# Substitutions in a minibinder designed against a globin

Target globin: MTPDQPQQIPFSPSPKQTPYEAIGGAERLRKLVEAFYKRVKADPDLSPIFPEDLTPVMEKQYKFLTQFLGGPSLYTDEYGPPRLRMRHLPFPITPKRAKAWLNCMAQAMDEVGLEGPARDLFFHRLVLTAEHMINAEDDNQPRQ

Starting binder: MSNEEIDRRLREILDRMVELSREPDEEAREEGWEELERDKERLLRDVGPGPQQQSLKAIFLFARDYLLN

Structure prediction before any mutation:
Amino acid sequence: MTPDQPQQIPFSPSPKQTPYEAIGGAERLRKLVEAFYKRVKADPDLSPIFPEDLTPVMEKQYKFLTQFLGGPSLYTDEYGPPRLRMRHLPFPITPKRAKAWLNCMAQAMDEVGLEGPARDLFFHRLVLTAEHMINAEDDNQPRQ
Amino acid sequence: MSNEEIDRRLREILDRMVELSREPDEEAREEGWEELERDKERLLRDVGPGPQQQSLKAIFLFARDYLLN
Repeated sequence: MTPDQPQQIPFSPSPKQTPYEAIGGAERLRKLVEAFYKRVKADPDLSPIFPEDLTPVMEKQYKFLTQFLGGPSLYTDEYGPPRLRMRHLPFPITPKRAKAWLNCMAQAMDEVGLEGPARDLFFHRLVLTAEHMINAEDDNQPRQ
Repeated sequence: MSNEEIDRRLREILDRMVELSREPDEEAREEGWEELERDKERLLRDVGPGPQQQSLKAIFLFARDYLLN
């Protein structure tokens, strides 16, 4: 058992380095999730669609992001295959909500000091995923 | 393979998954999914075994489950 596994880390920064390890693994990711949900709770586009007790949501998000980054299969081991479809999302995913979610994540990354290529990779993949989950428009109805 | 190249190919695959989820022609959809599966396998092979490959597999699983339900 080797902590850094130098034989598995080429000297060039390459895609063979785990995004999960590059961002600091479990310790950094838990801090990121905490910083993220602090901002979600204060965000007017996101706070209404999240429960008052965020503890279960934070644990689920931590496990989701762990697996999203190539870490241990914490999400599917506990919850089975992801079920992100409409039956698990009572609110439509609009461009405004996706943007708010990504903004909260970017600011959380700033707070925990996540920067450089590991951040760029992680965030870009979140943007790609969020863009493909949009299923409604922002301005469906005129307002008085 | 650089992360930029990986992410470019990832975007192409995700774009195609969205297109296929909305394709009404069953034969075209099935052919598209078969081609897409080969593209996914090629990308995963080019990345090689390990956590990067696991991350890509997770992204594909999450996106497919979302788009097909």

All structures and effects on binding described here were predicted computationally, not measured.

## 1. Variant Q52R/D65S

In the starting binder's third helix, Gln52 hydrogen-bonded to target Arg125, while Asp65 lay against target Pro82 and bonded to the backbone of Arg83. The pair of substitutions was predicted to be deleterious, and the starting design was kept. No reliable binding mode emerged. Charge repulsion from Arg125 or loss of the backbone bond could have been responsible.

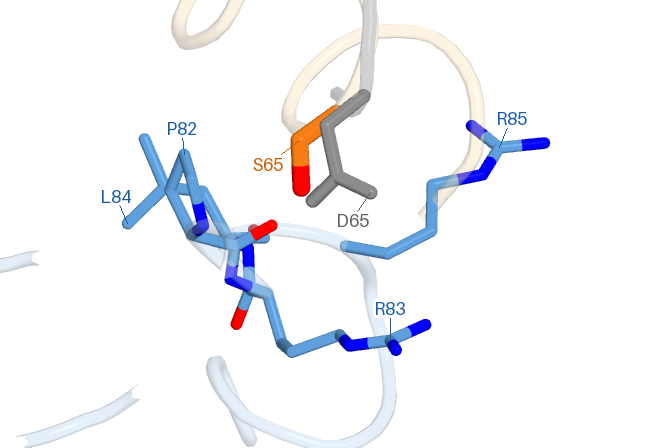
Close-up of D65S with target Pro82 and Arg83, showing the old side chain in gray, the new one in orange and target residues in blue. The close-ups each come from a single predicted structure, whose polar contacts are dashed; some don't hold up in repeat predictions, and the text doesn't count them.

## 2. Variant L14T

Leu14, in the binder's first helix, rested on target Leu128 and His132. Threonine here was predicted to be damaging and was not retained. The binder could not be placed with confidence, perhaps because a shorter, more polar side chain covers this patch poorly.

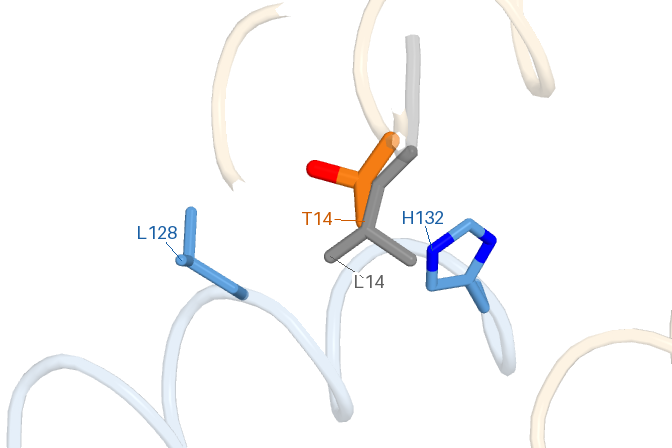
L14T beside target Leu128 and His132.

## 3. Variant L61I

Leu61 of the binder's third helix contacted target Pro82. The substitution was predicted to be advantageous, and this variant became the best design so far.

The binder shifted, bringing Ile61 against target Tyr75, Tyr79 and Gly80. Binder Ser55, Ala58 and Phe62 gained packing with target Phe68, Phe64 and Thr129, respectively, while Leu10 lost target Leu128 and Ile59 lost target Arg125. The branched isoleucine may have seated the helix better on the target's aromatic surface.

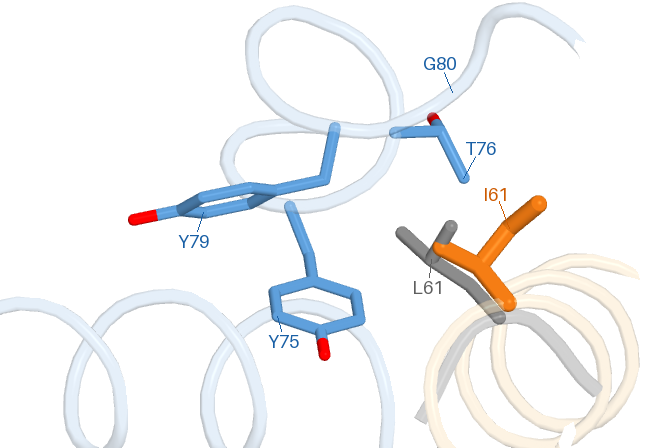
L61I with target Tyr75, Thr76, Tyr79 and Gly80.

## 4. Variant Q52N

Binder Gln52 formed a hydrogen bond with target Arg125. Shortening it to asparagine was predicted to be neutral, so the L61I design stood. Asn52 preserved the bond, and binder Ile61 additionally touched target Thr76. Either amide apparently suited the arginine.

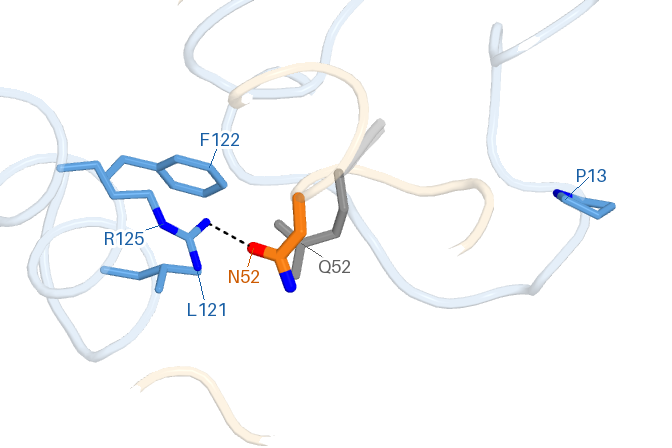
Q52N near target Leu121, Phe122 and Arg125.

## 5. Variant D15Y/V18E

Both first-helix residues met target His132, Asp15 through hydrogen bonding and Val18 through nonpolar contact. Replacing them together was predicted to be strongly deleterious. The variant gave no dependable complex and was dropped. It may have disrupted polar and nonpolar recognition of the histidine at once, although the separate effects were unresolved.

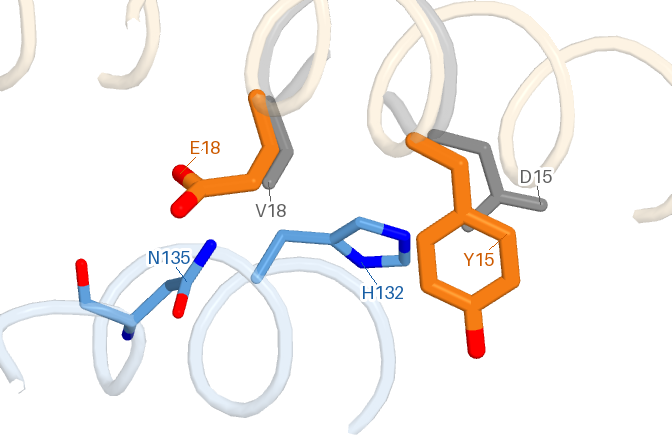
D15Y/V18E with target His132 and Asn135.

## 6. Variant N3Y/L67N

Near opposite ends of the binder, Asn3 touched target Leu121 and Leu67 touched target Met133. The prediction for this pair was severely damaging, and the best design so far was unchanged. The binder's placement became uncertain. Added bulk at position 3 and lost hydrophobicity at position 67 were both plausible causes.

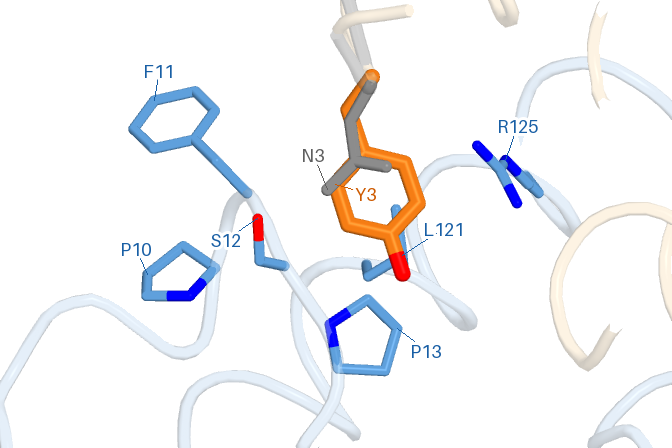
N3Y near target Pro13, Leu121 and Arg125.

## 7. Variant R64V

From the third helix, binder Arg64 hydrogen-bonded to the target backbone at Tyr79 and Pro81. Valine was predicted to be highly deleterious and was discarded. No credible arrangement of the chains was found. The likely reason was that valine has neither the reach nor the side-chain donors to engage backbone carbonyls.

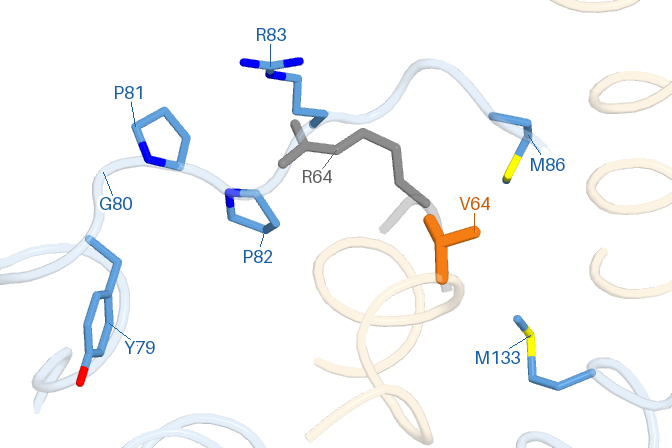
R64V with target Tyr79, Gly80 and Pro81.

## 8. Variant A58I

Ala58, in the binder's third helix, sat against target Phe64 and Gln67. Enlarging it to isoleucine was predicted to be damaging, and alanine was kept. The model did not settle on a binding mode, suggesting that the helix lay too close to the target to accommodate extra bulk easily.

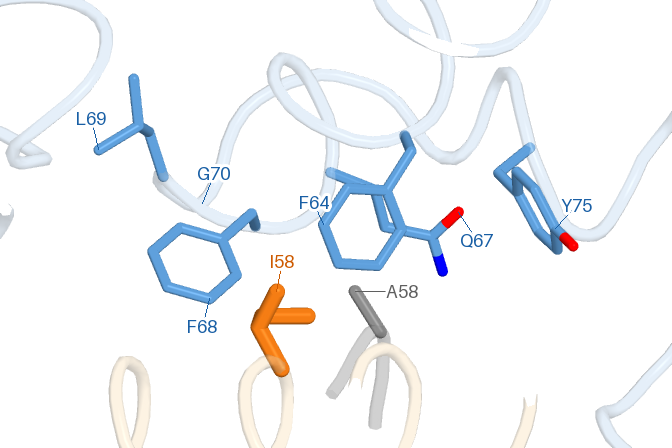
A58I facing target Phe64, Gln67 and Phe68.

## 9. Variant A58E

The same binder alanine, adjoining target Phe64 and Gln67, was changed to glutamate. A strongly damaging effect was predicted, so the substitution was set aside. The complex was again poorly defined. Burying a charge beside aromatic rings probably added to the cost of a larger side chain.

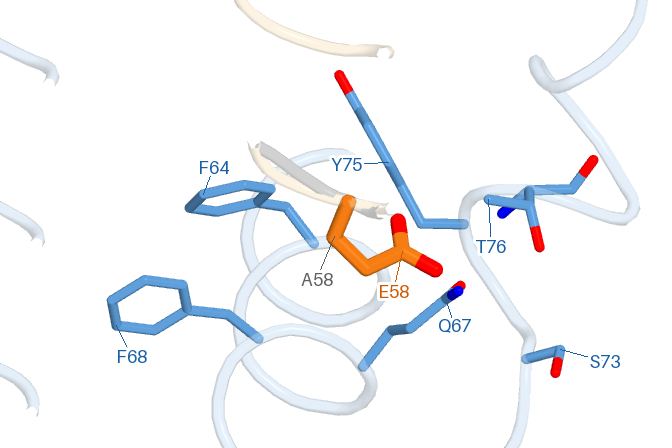
A58E among target Phe64, Gln67, Phe68 and Tyr75.

## 10. Variant A58L/R64K

This variant altered binder Ala58, which contacted target Phe64 and Gln67, and Arg64, which bonded to the target backbone at Tyr79 and Pro81. It was predicted to be deleterious and was not carried forward.

In a shifted complex, Leu58 met target Gln67, Phe68 and Leu69, while Lys64 only grazed target Leu84. Binder Arg11 gained target His132, but Ser55 lost target Phe68, and Ile61 lost target Tyr75 and Gly80. Crowding at position 58, loss of the arginine's bonds, or both may have unseated the helix.

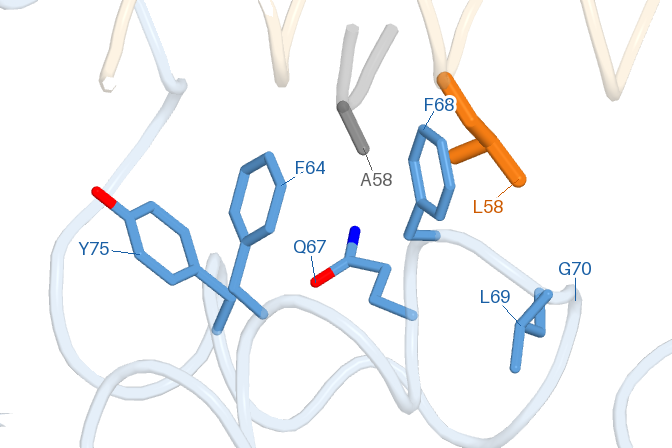
A58L with target Gln67, Phe68 and Leu69.

## 11. Variant N3H

Asn3, at the start of the binder's first helix, lay against target Leu121. Histidine was predicted to be very damaging, leaving the L61I design in place. No trustworthy interface was obtained. A ring may fit poorly here, though the asparagine's modest contact hardly explained so large an effect.

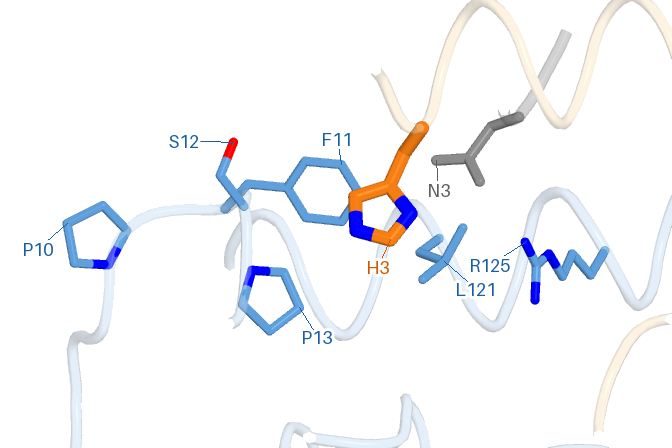
N3H beside target Pro13, Leu121 and Arg125.

## 12. Variant R22Q/I59T

Binder Arg22, in the first helix, made only marginal contact with target Asn135, whereas Ile59, in the third, rested on target Phe68. Together the substitutions were predicted to be deleterious, and neither was kept. The binding mode was uncertain. Weaker hydrophobic packing against Phe68 was a possible cause, but I59T was not tested alone.

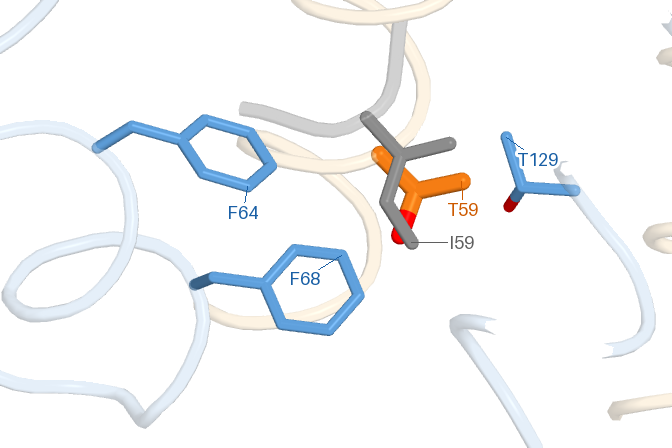
I59T with target Phe64, Phe68 and Thr129.

## 13. Variant L67Y

Leu67, late in the binder's third helix, contacted target Met133. The change to tyrosine was predicted to be damaging, so leucine remained. The chains could not be docked reliably. A compact aliphatic side chain may suit the methionine better than a large ring with a polar tip.

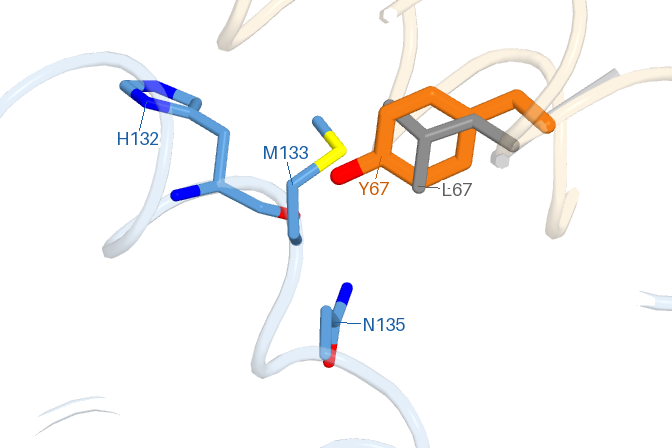
L67Y near target His132, Met133 and Asn135.

## 14. Variant N3F

Binder Asn3, the neighbor of target Leu121, was replaced with phenylalanine. This was predicted to be strongly deleterious and was not adopted. Once more, no well-defined complex resulted. Since histidine and the tyrosine-containing pair had fared similarly, ring bulk seemed a likelier problem than polarity.

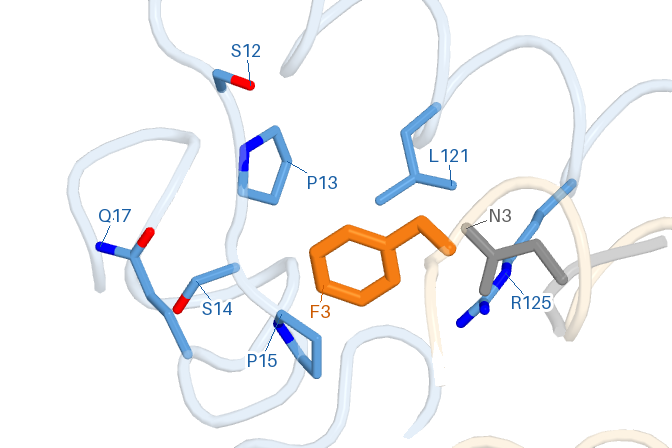
N3F with target Pro13, Pro15, Leu121 and Arg125.

## 15. Variant R22N/R64F

Binder Arg22 brushed target Asn135, and Arg64 bonded to the target backbone at Tyr79 and Pro81. Exchanging both arginines was predicted to be severely damaging, and the L61I design remained the best so far. The binder's position was unresolved. Phenylalanine, like valine, cannot supply the bonds of Arg64, although R22N may also have contributed.

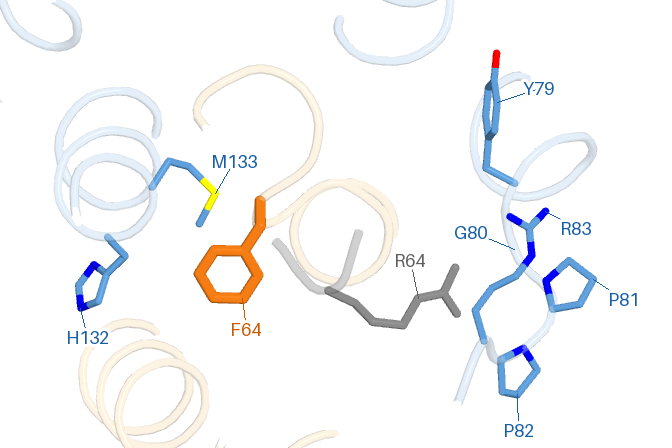
R64F beside target Tyr79, Gly80 and Pro81.

## 16. Variant P51A/A63M

In the binder's third helix, Pro51 contacted target Thr18, and Ala63 scarcely reached target Met133. The combination was predicted to be strongly beneficial. It joined L61I in the best design so far.

Ala51 touched target Thr18 and Pro19, and Met63 extended across target Thr129, His132 and Met133. Binder Tyr66 also recovered its starting hydrogen bonds to target Asn135 and the Met133 backbone. The flexible methionine plausibly filled space that alanine had left empty, but its share of the gain could not be separated from that of P51A.

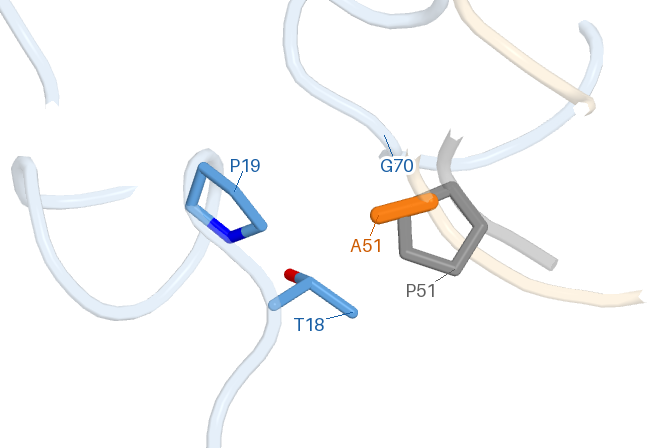
P51A with target Thr18, Pro19 and Gly70.

## 17. Variant A58I

This substitution was tested again in the updated binder, where Ala58 contacted target Phe64, Gln67 and Phe68. It was predicted to be deleterious, and alanine stayed. Ile58 touched the same target residues, but binder Phe62 lost contact with target Tyr75. The added bulk apparently disturbed neighboring packing without finding new partners.

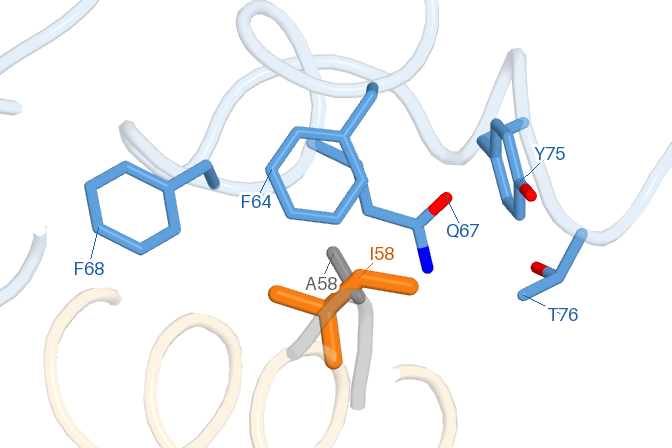
A58I with target Phe64, Gln67, Phe68 and Tyr75.

## 18. Variant Y66M

Binder Tyr66, in the third helix, lay on target Ile93 and Met133 and hydrogen-bonded to Asn135 and the Met133 backbone. Methionine was predicted to be tolerated, with no clear gain, so tyrosine was retained. Met66 made only slight contact with Met133, and binder Gln54 lost target Gly70. The tyrosine's interactions therefore appeared dispensable in this design.

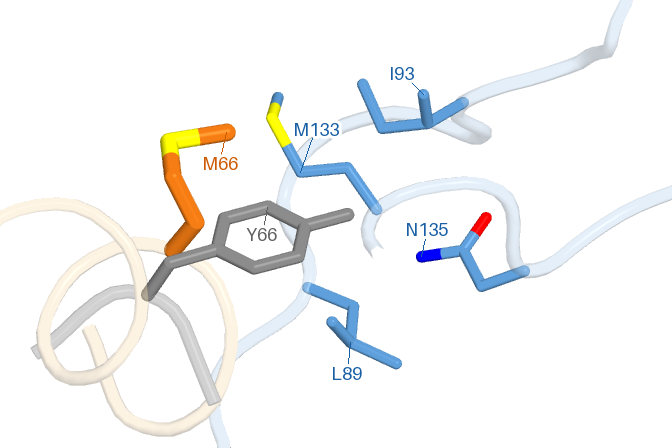
Y66M near target Ile93, Met133 and Asn135.

## 19. Variant L43F

Leu43, in the binder's second helix, had no consistent contact with the target. Phenylalanine was predicted to be advantageous and was carried forward. Phe43 likewise formed no lasting target contact, and binder Gln54 lost its packing with target Gly70. These contacts did not explain the gain, which might have come from better packing within the binder.

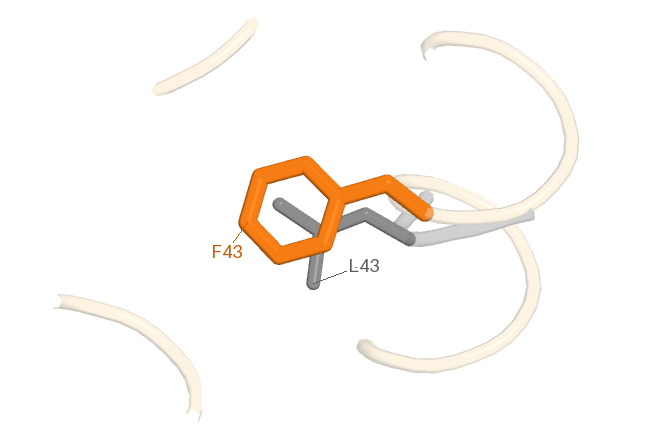
Close-up of L43F, with no target residue near enough to be drawn.

## Final design and what the target favors

The best design overall carried L43F/P51A/L61I/A63M. It had a confidently modelled interface and was predicted to bind far better than the starting binder.

Final binder: MSNEEIDRRLREILDRMVELSREPDEEAREEGWEELERDKERFLRDVGPGAQQQSLKAIFIFMRDYLLN

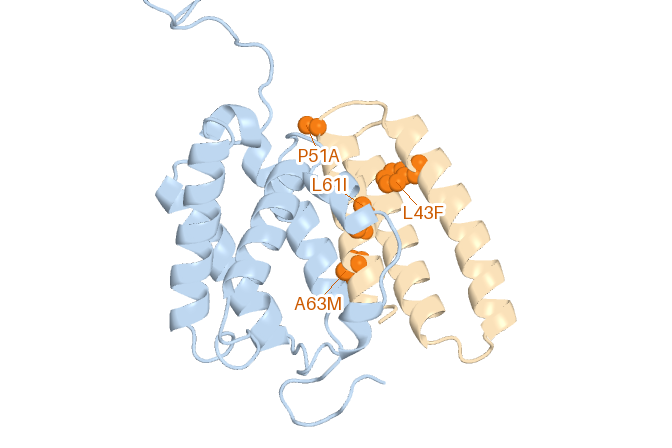
The complete final complex, with the target in pale blue, the binder in pale orange and the substituted side chains as orange spheres.

The predictions favored a closely fitted, largely nonpolar face on the binder's third helix. Position 58 was best left as alanine against target Phe64, Gln67 and Phe68, and position 61 preferred isoleucine to leucine beside target Tyr75, Thr76, Tyr79 and Gly80. Binder Ile59 and Phe62 completed this face, though neither was varied alone. Methionine at 63, spanning target Thr129, His132 and Met133, was favored together with alanine at 51. Away from the interface, phenylalanine was preferred at 43.

Among the binder's polar residues, the predictions favored Arg64, which bonded to the target backbone from Tyr79 to Pro81. Either amide served at position 52 opposite target Arg125, and position 66 accepted tyrosine or methionine. In the first helix, they favored retaining Leu14 against target Leu128 and His132, and the Asp15/Val18 pair against His132. Binder Asp7 and Arg11 formed salt bridges with target Arg125 and Glu131, respectively, but were not tested.

The changes predicted to weaken binding, and so best avoided, were rings at binder position 3, bulk or charge at 58, threonine at 14, tyrosine at 67 and loss of the arginine at 64.